Substitutions in a nanobody against an ArsR-type protein

The target is an HTH arsR-type domain-containing protein from Vibrionales.

Target sequence: MGDSMLQSATEASELLKIMAHPERLIVMCKLIEGEKGVGELFEGSTLSQSAFSQHLTVLRKHNIIKARKVSQQVFYSISDGRVAPLIEAFNQVFCKQ

Starting nanobody, numbered sequentially along the chain: DVQLVESGGGLVQPGGSLRLSCAASGRTSSIYAMGWFRQAPGKEREFIGAIYWDTGFAYYAVSEKGRFTISRDNSKNTLYLQMNSLRPEDTAVYYCAASESLGGSRKPSYIDYWGQGTLVTVSS

All structures and binding outcomes described here are computed predictions rather than measurements.

The first step is F57Y in the binder's CDR2, and this variant is predicted to lose affinity. F57 rests against E88 and A89 on a target helix, whereas the tyrosine variant cannot be placed on the target with confidence. The added hydroxyl may be hard to accommodate there, but no reliable contacts are available to show it. The starting design remains the running best.

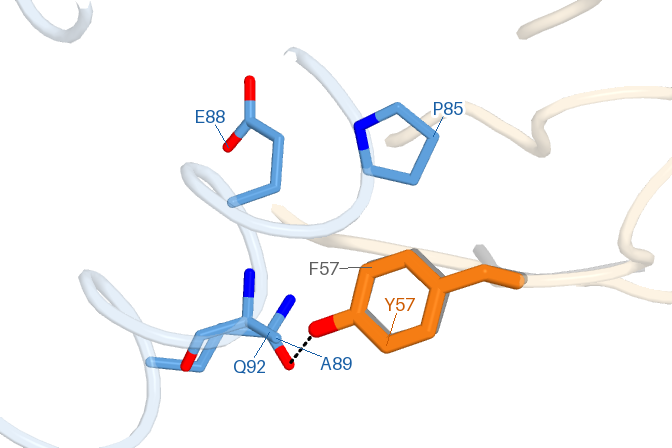
F57Y beside target P85, E88, A89 and Q92, with the old side chain in gray, the new one in orange and target residues in blue. Only one of the repeated predictions is pictured each time, with dashes for its possible hydrogen bonds; the text goes by what most predictions agree on, which may be fewer bonds.

When K107Y is applied in CDR3, binding is expected to weaken. Binder K107 lies against target E33 and close to the like charge of target K36. Removing that repulsion might seem helpful, yet the variant has no dependable pose, perhaps because a flexible, positive side chain suits the acidic E33 better than a ring does. K107 stays.

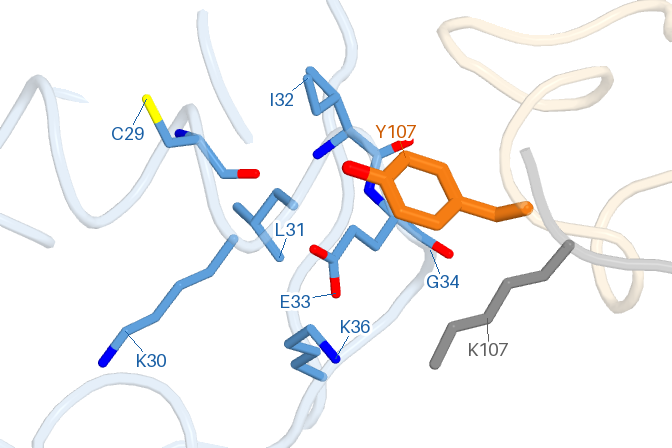
K107Y laid onto the earlier design's pose, with target C29 through G34 and K36.

If the binder acquires Y59T in CDR2, the complex is predicted to be more stable. Tyrosine only leans on target E88, while threonine keeps that contact and adds a hydrogen bond. Binder Y52 also gains a hydrogen bond to E88, and binder F57 now reaches target P85. The smaller side chain seems to let the loop settle against the helix. Y59T is carried forward.

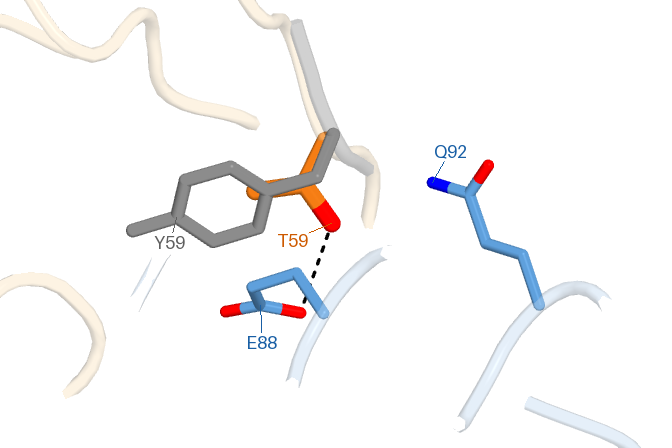
Y59T with target E88 and Q92.

Relative to the running best, F57L makes the nanobody a far poorer binder in the prediction. The phenyl ring now spans target P85, E88 and A89, and with leucine the binding mode becomes uncertain. Leucine is also hydrophobic, so the broad, flat shape of the ring probably matters. F57 is retained.

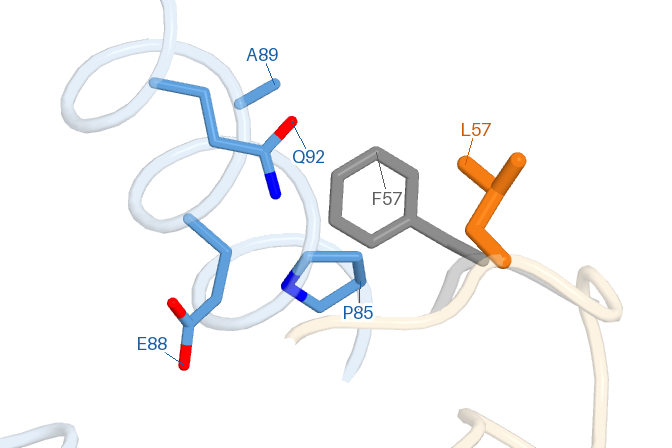
F57L laid onto the earlier design's pose, with target P85, E88, A89 and Q92.

Next comes the binder carrying T55V and G103A, which is predicted to outperform the running best. In CDR2, T55 has no stable contact, but valine, with a methyl in place of the hydroxyl, meets the nonpolar ring of target P85. In CDR3, G103 grazes target L31 and I32, and alanine similarly grazes L31 and G34. The valine contact is a plausible cause, although this step cannot separate the substitutions. Both are kept.

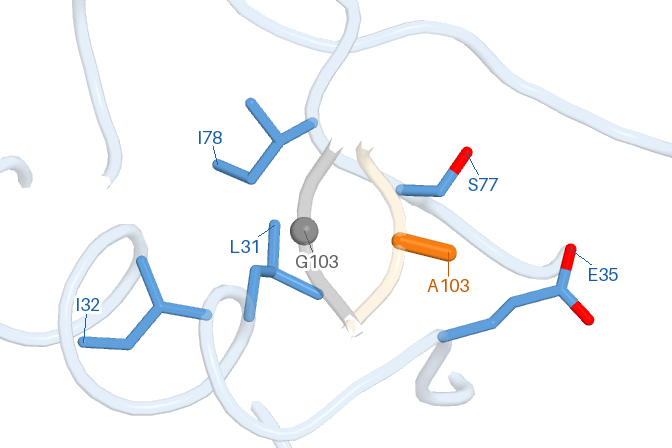
G103A with target L31, I32, E35, S77 and I78.

With the running best as the baseline, A103Y raises predicted affinity. Where alanine hardly reaches the target, tyrosine lies across I32, G34 and the strand residues S77 and I78. Binder G104 also gains a backbone-to-backbone hydrogen bond with target I32, while binder L102 gives up a contact with target I78. The ring appears to fill space between helix and strand and so anchor the loop. Y103 joins the running best.

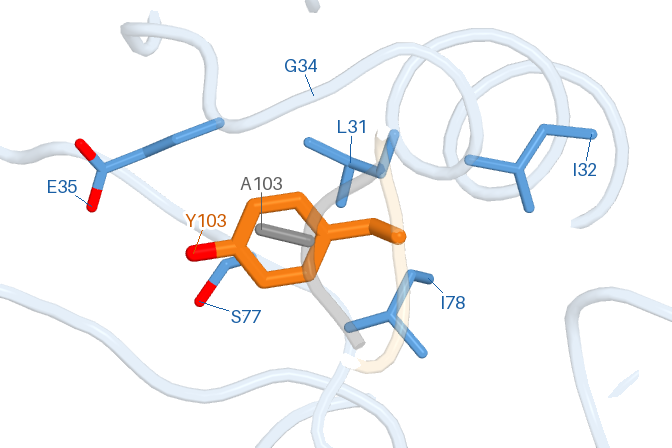
A103Y with target L31, I32, G34, E35, S77 and I78.

The S105L variant loses affinity in the prediction. Neither side chain at this CDR3 position holds a contact with the target, but the neighbors rearrange. Binder L102 regains target I78, and binder R106 touches target I32 and hydrogen bonds to its backbone. In exchange, Y103 loses target S77 and I78, and G104 loses its bond to I32. Those losses apparently outweigh the gains, and S105 stays.

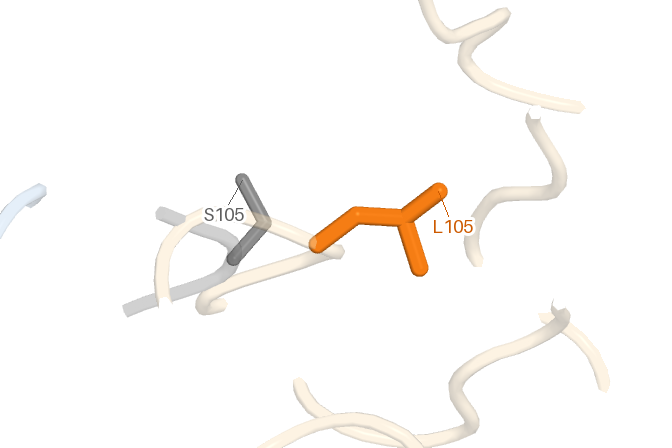
S105L, with no target residue near enough to be drawn.

When Y103G is applied, the modelled hold on the target weakens. The ring's packing against target I32, G34, S77 and I78 gives way to glancing contact with L31, I32 and G34. Binder L102 picks up I78 again, which seems a poor replacement for a whole aromatic side chain. Y103 is retained.

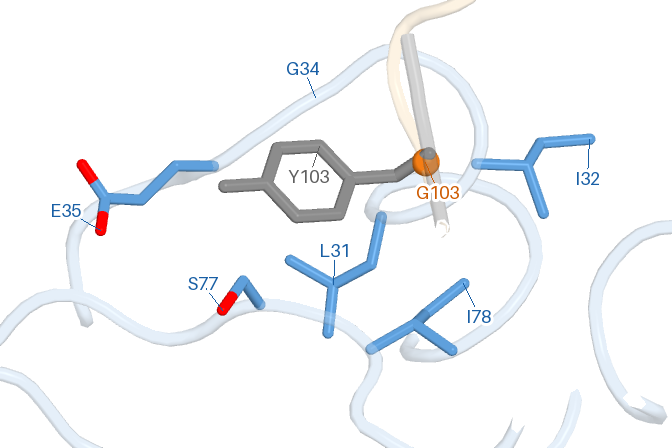
Y103G with target L31, I32, G34, E35, S77 and I78.

Assuming the binder acquires Y103V instead, the complex is expected to be less stable. Of the tyrosine's partners on the target, valine keeps only G34. It is hydrophobic but probably too short to stretch from I32 to the strand. The running best is unchanged.

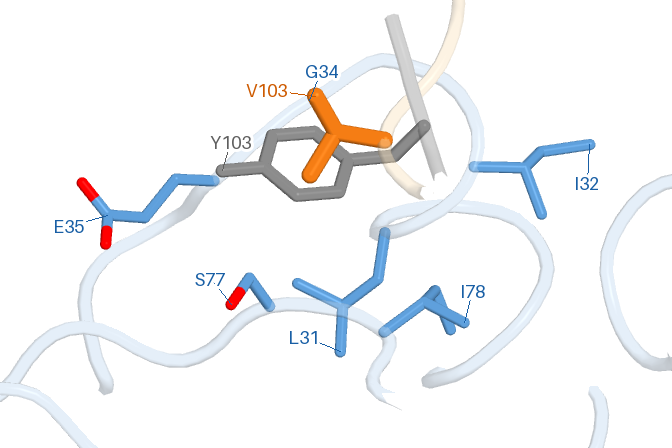
Y103V with target L31, I32, G34, E35, S77 and I78.

Compared with the running best, S101R in CDR3 makes the nanobody a better predicted binder. Neither serine nor arginine touches the target consistently, so the contacts do not explain the gain. Longer-range attraction to acidic target residues is one untested possibility. R101 is carried forward.

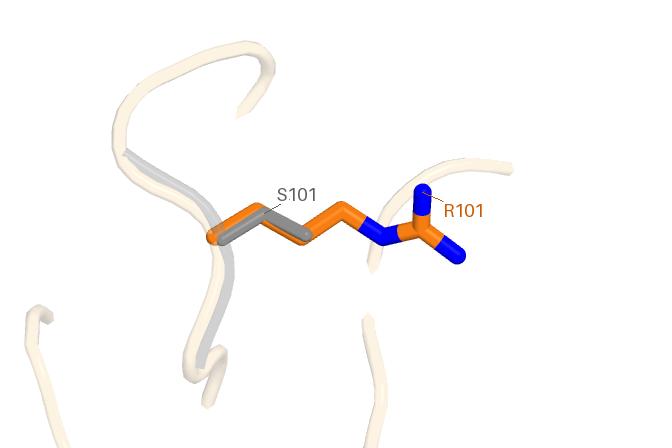
S101R, with no target residue near enough to be drawn.

The binder carrying Y52F and Y103G is predicted to underperform the running best by a wide margin. F52 still sits against target A84, P85 and E88, but lacks the hydroxyl to hydrogen bond with E88. G103 only brushes target L31 and I32. Binder V55 also loses target P85, and the binder's framework residue V62 loses target Q97. Y103G alone cost less in an earlier design, which suggests, without isolating it, a role for the Y52 hydroxyl. Neither substitution is kept.

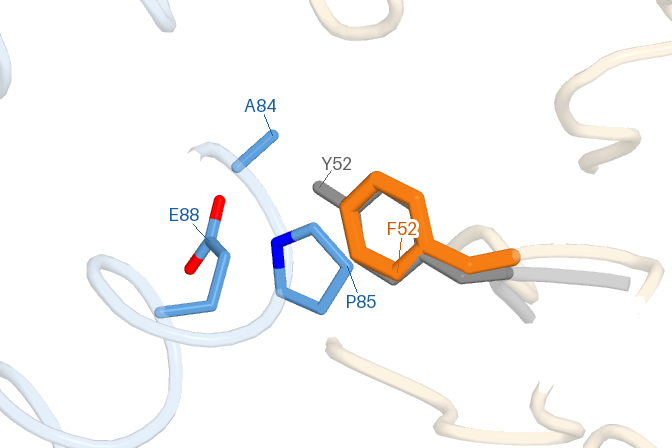
Y52F with target A84, P85 and E88.

Against the same baseline, F57E with Y103E sharply lowers computed affinity. F57 covers target P85, E88 and A89, and Y103 covers the patch around target I32 and I78; with both replaced, no trustworthy pose emerges. Charged groups are costly to bury on nonpolar surfaces, and binder E57 could also repel target E88, though each substitution's share is unknown. Both rings stay.

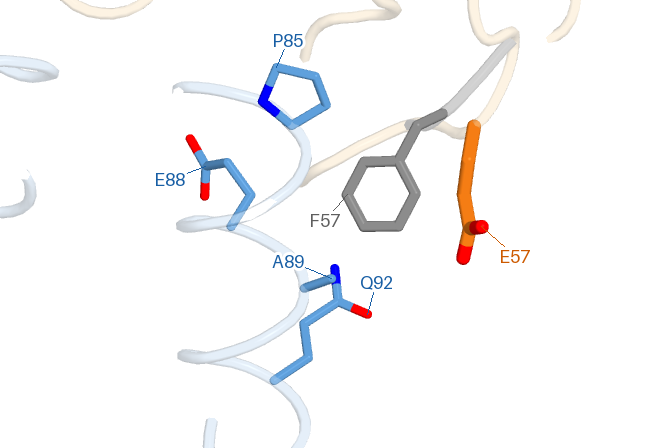
F57E laid onto the earlier design's pose, with target P85, E88, A89 and Q92.

The variant with L102V and Y103G is predicted to lose much of its affinity. Binder L102 lies along the target loop of S79, D80 and G81, whereas the shorter valine finds no lasting contact, and G103 merely skims target S77. The pose shifts, and the binder loses the G104 bond to I32, the R106 salt bridge to E88 and the V62 contact with Q97. Shrinking these adjacent side chains together seems to unseat CDR3. The pair is discarded.

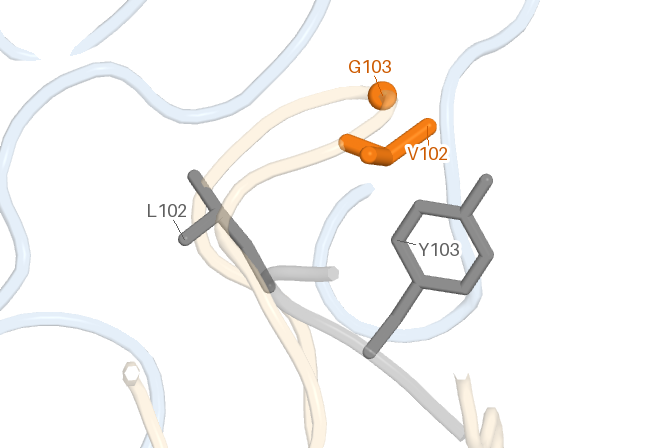
L102V and Y103G, with the old binder laid onto the new pose and no target residue near enough to be drawn.

When L102K and Y103I are applied together, binding is expected to weaken greatly. Lysine keeps target G81 but not S79 or D80, and forms no salt bridge with that aspartate. Isoleucine keeps target I32 but not G34, S77 or I78. Packing thins at both positions, so either could be responsible, and neither is adopted.

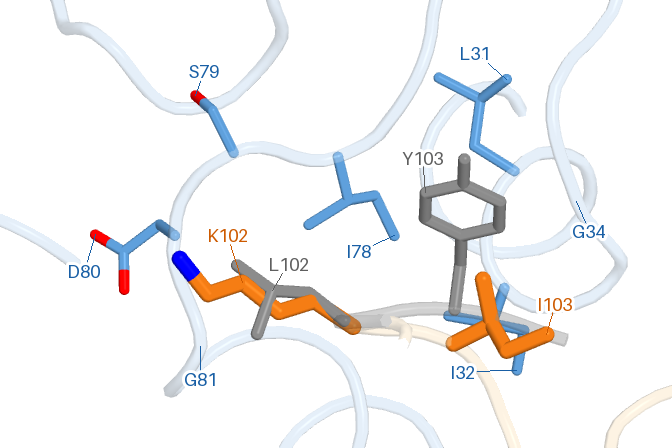
L102K and Y103I with target L31, I32, G34 and I78 through G81.

If the binder acquires Y32W in CDR1 and R106Q in CDR3, the modelled complex is far less stable. Tryptophan preserves the tyrosine's packing on target G81 and the hydrogen bond to its backbone, and adds contact with A84. Glutamine turns the salt bridge with target E88 into a hydrogen bond, and binder V62 loses target Q97. The missing charge pair is a likely cause, but a cost from the bulkier ring cannot be excluded. Y32 and R106 remain.

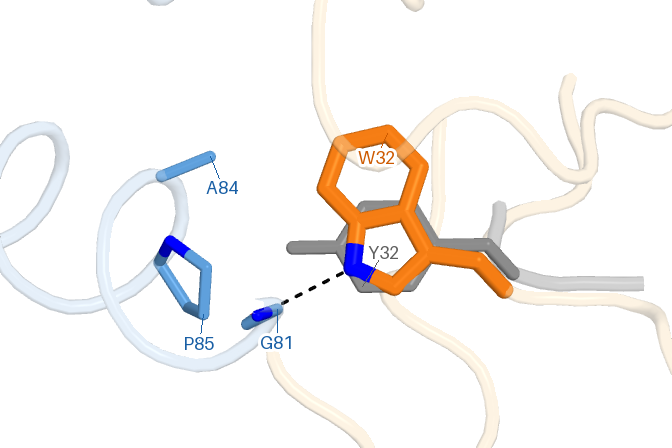
Y32W with target G81, A84 and P85.

Relative to the running best, Y103I alone gives a far poorer predicted binder. Isoleucine again holds only target I32, giving up G34, S77 and I78, and binder V62 loses target Q97. A branched aliphatic side chain apparently cannot cover the same surface as the ring. This substitution is thus enough for a large loss even without L102K, and it is dropped.

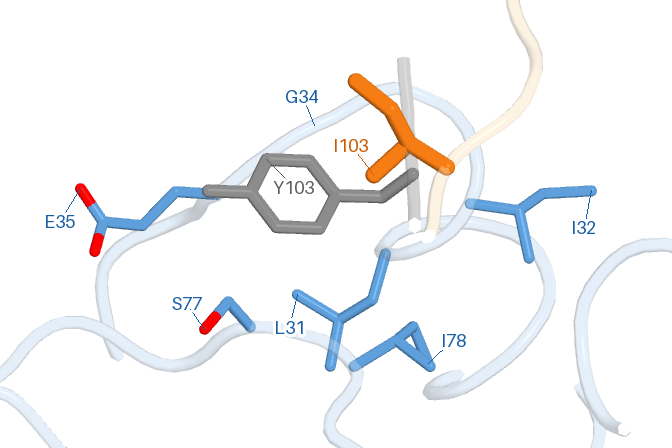
Y103I with target L31, I32, G34, E35, S77 and I78.

The binder carrying G104F falls short of the running best in predicted binding. The glycine's backbone hydrogen bond with target I32 disappears, and phenylalanine only grazes that residue. Binder S105 now touches target E33 and bonds to its backbone, but Y103 loses target S77. Glycine may permit a close backbone approach that a large side chain prevents, and G104 is kept.

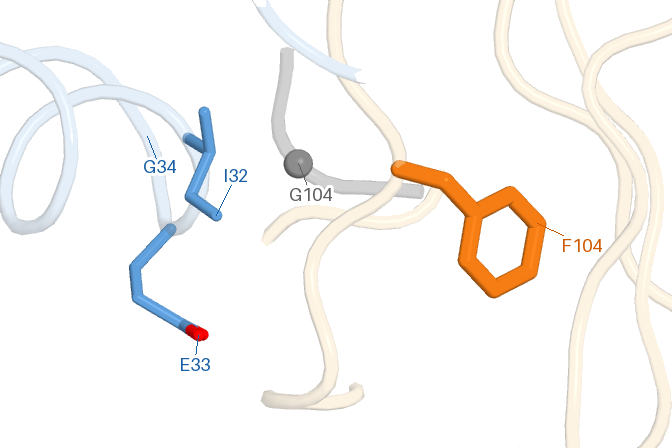
G104F with target I32, E33 and G34.

With the running best as the baseline, T59Y with Y103G greatly lowers predicted affinity. Both restore starting residues. Y59 touches target E88 without the threonine's hydrogen bond, binder Y52 loses its own bond to E88, and binder F57 loses target P85. G103 scarcely reaches target I32, although binder L102 recovers I78. The size of the loss probably reflects loosening CDR2 and CDR3 at once. Neither reversal is kept.

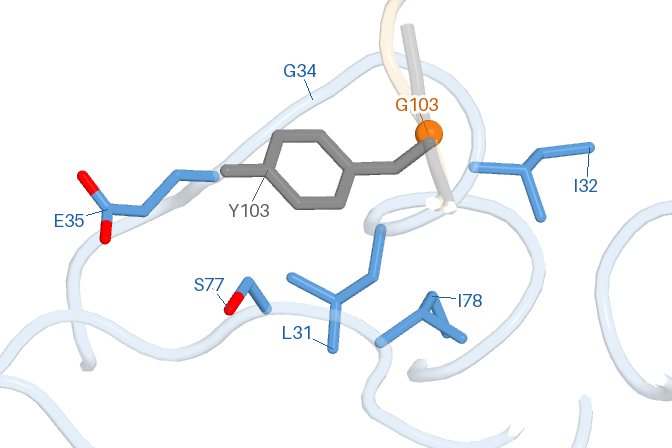
Y103G with target L31, I32, G34, E35, S77 and I78.

The best design overall carries T55V, Y59T, S101R and G103Y. It is predicted to bind far better than the starting nanobody, and its interface is modelled with confidence.

Final sequence: DVQLVESGGGLVQPGGSLRLSCAASGRTSSIYAMGWFRQAPGKEREFIGAIYWDVGFATYAVSEKGRFTISRDNSKNTLYLQMNSLRPEDTAVYYCAASERLYGSRKPSYIDYWGQGTLVTVSS

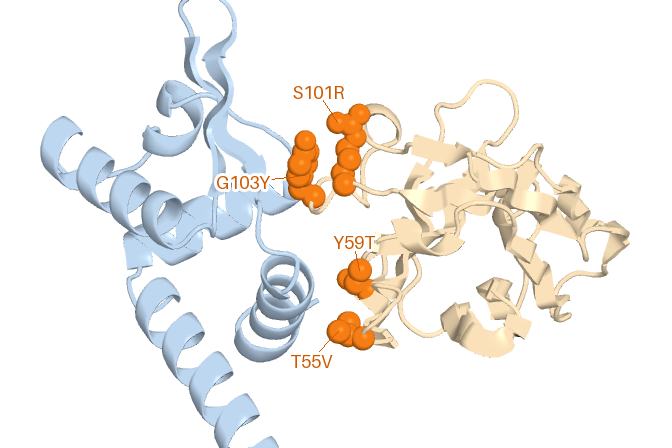
The whole final complex, with the target in pale blue, the binder in pale orange and side chains that differ from the start as orange spheres.

Against the target helix bearing A84, P85, E88 and A89, the predictions favor nonpolar packing combined with polar partners for E88. On the binder, this means phenylalanine at 57 and a small hydrogen-bonding threonine at 59. Valine at 55, tyrosine at 52 and a salt-bridging arginine at 106 fit the same picture, though they are tested only in paired substitutions.

Against the target's I32, G34 and the stretch from S77 to G81, the predictions favor a broad tyrosine ring at binder position 103 and glycine at 104. Leucine at 102 and tyrosine at 32 hold the target loop around G81, again with evidence only from pairs. Arginine at 101 is favored for reasons the contacts do not reveal.

The predictions disfavor tyrosine or leucine at 57, small or branched side chains at 103, and glutamates in place of both rings. They also argue against added bulk at 104 or 105 and tyrosine at 107. New contacts from CDR3 appear to be a poor trade when they cost the packing of Y103 and the backbone hydrogen bond of G104.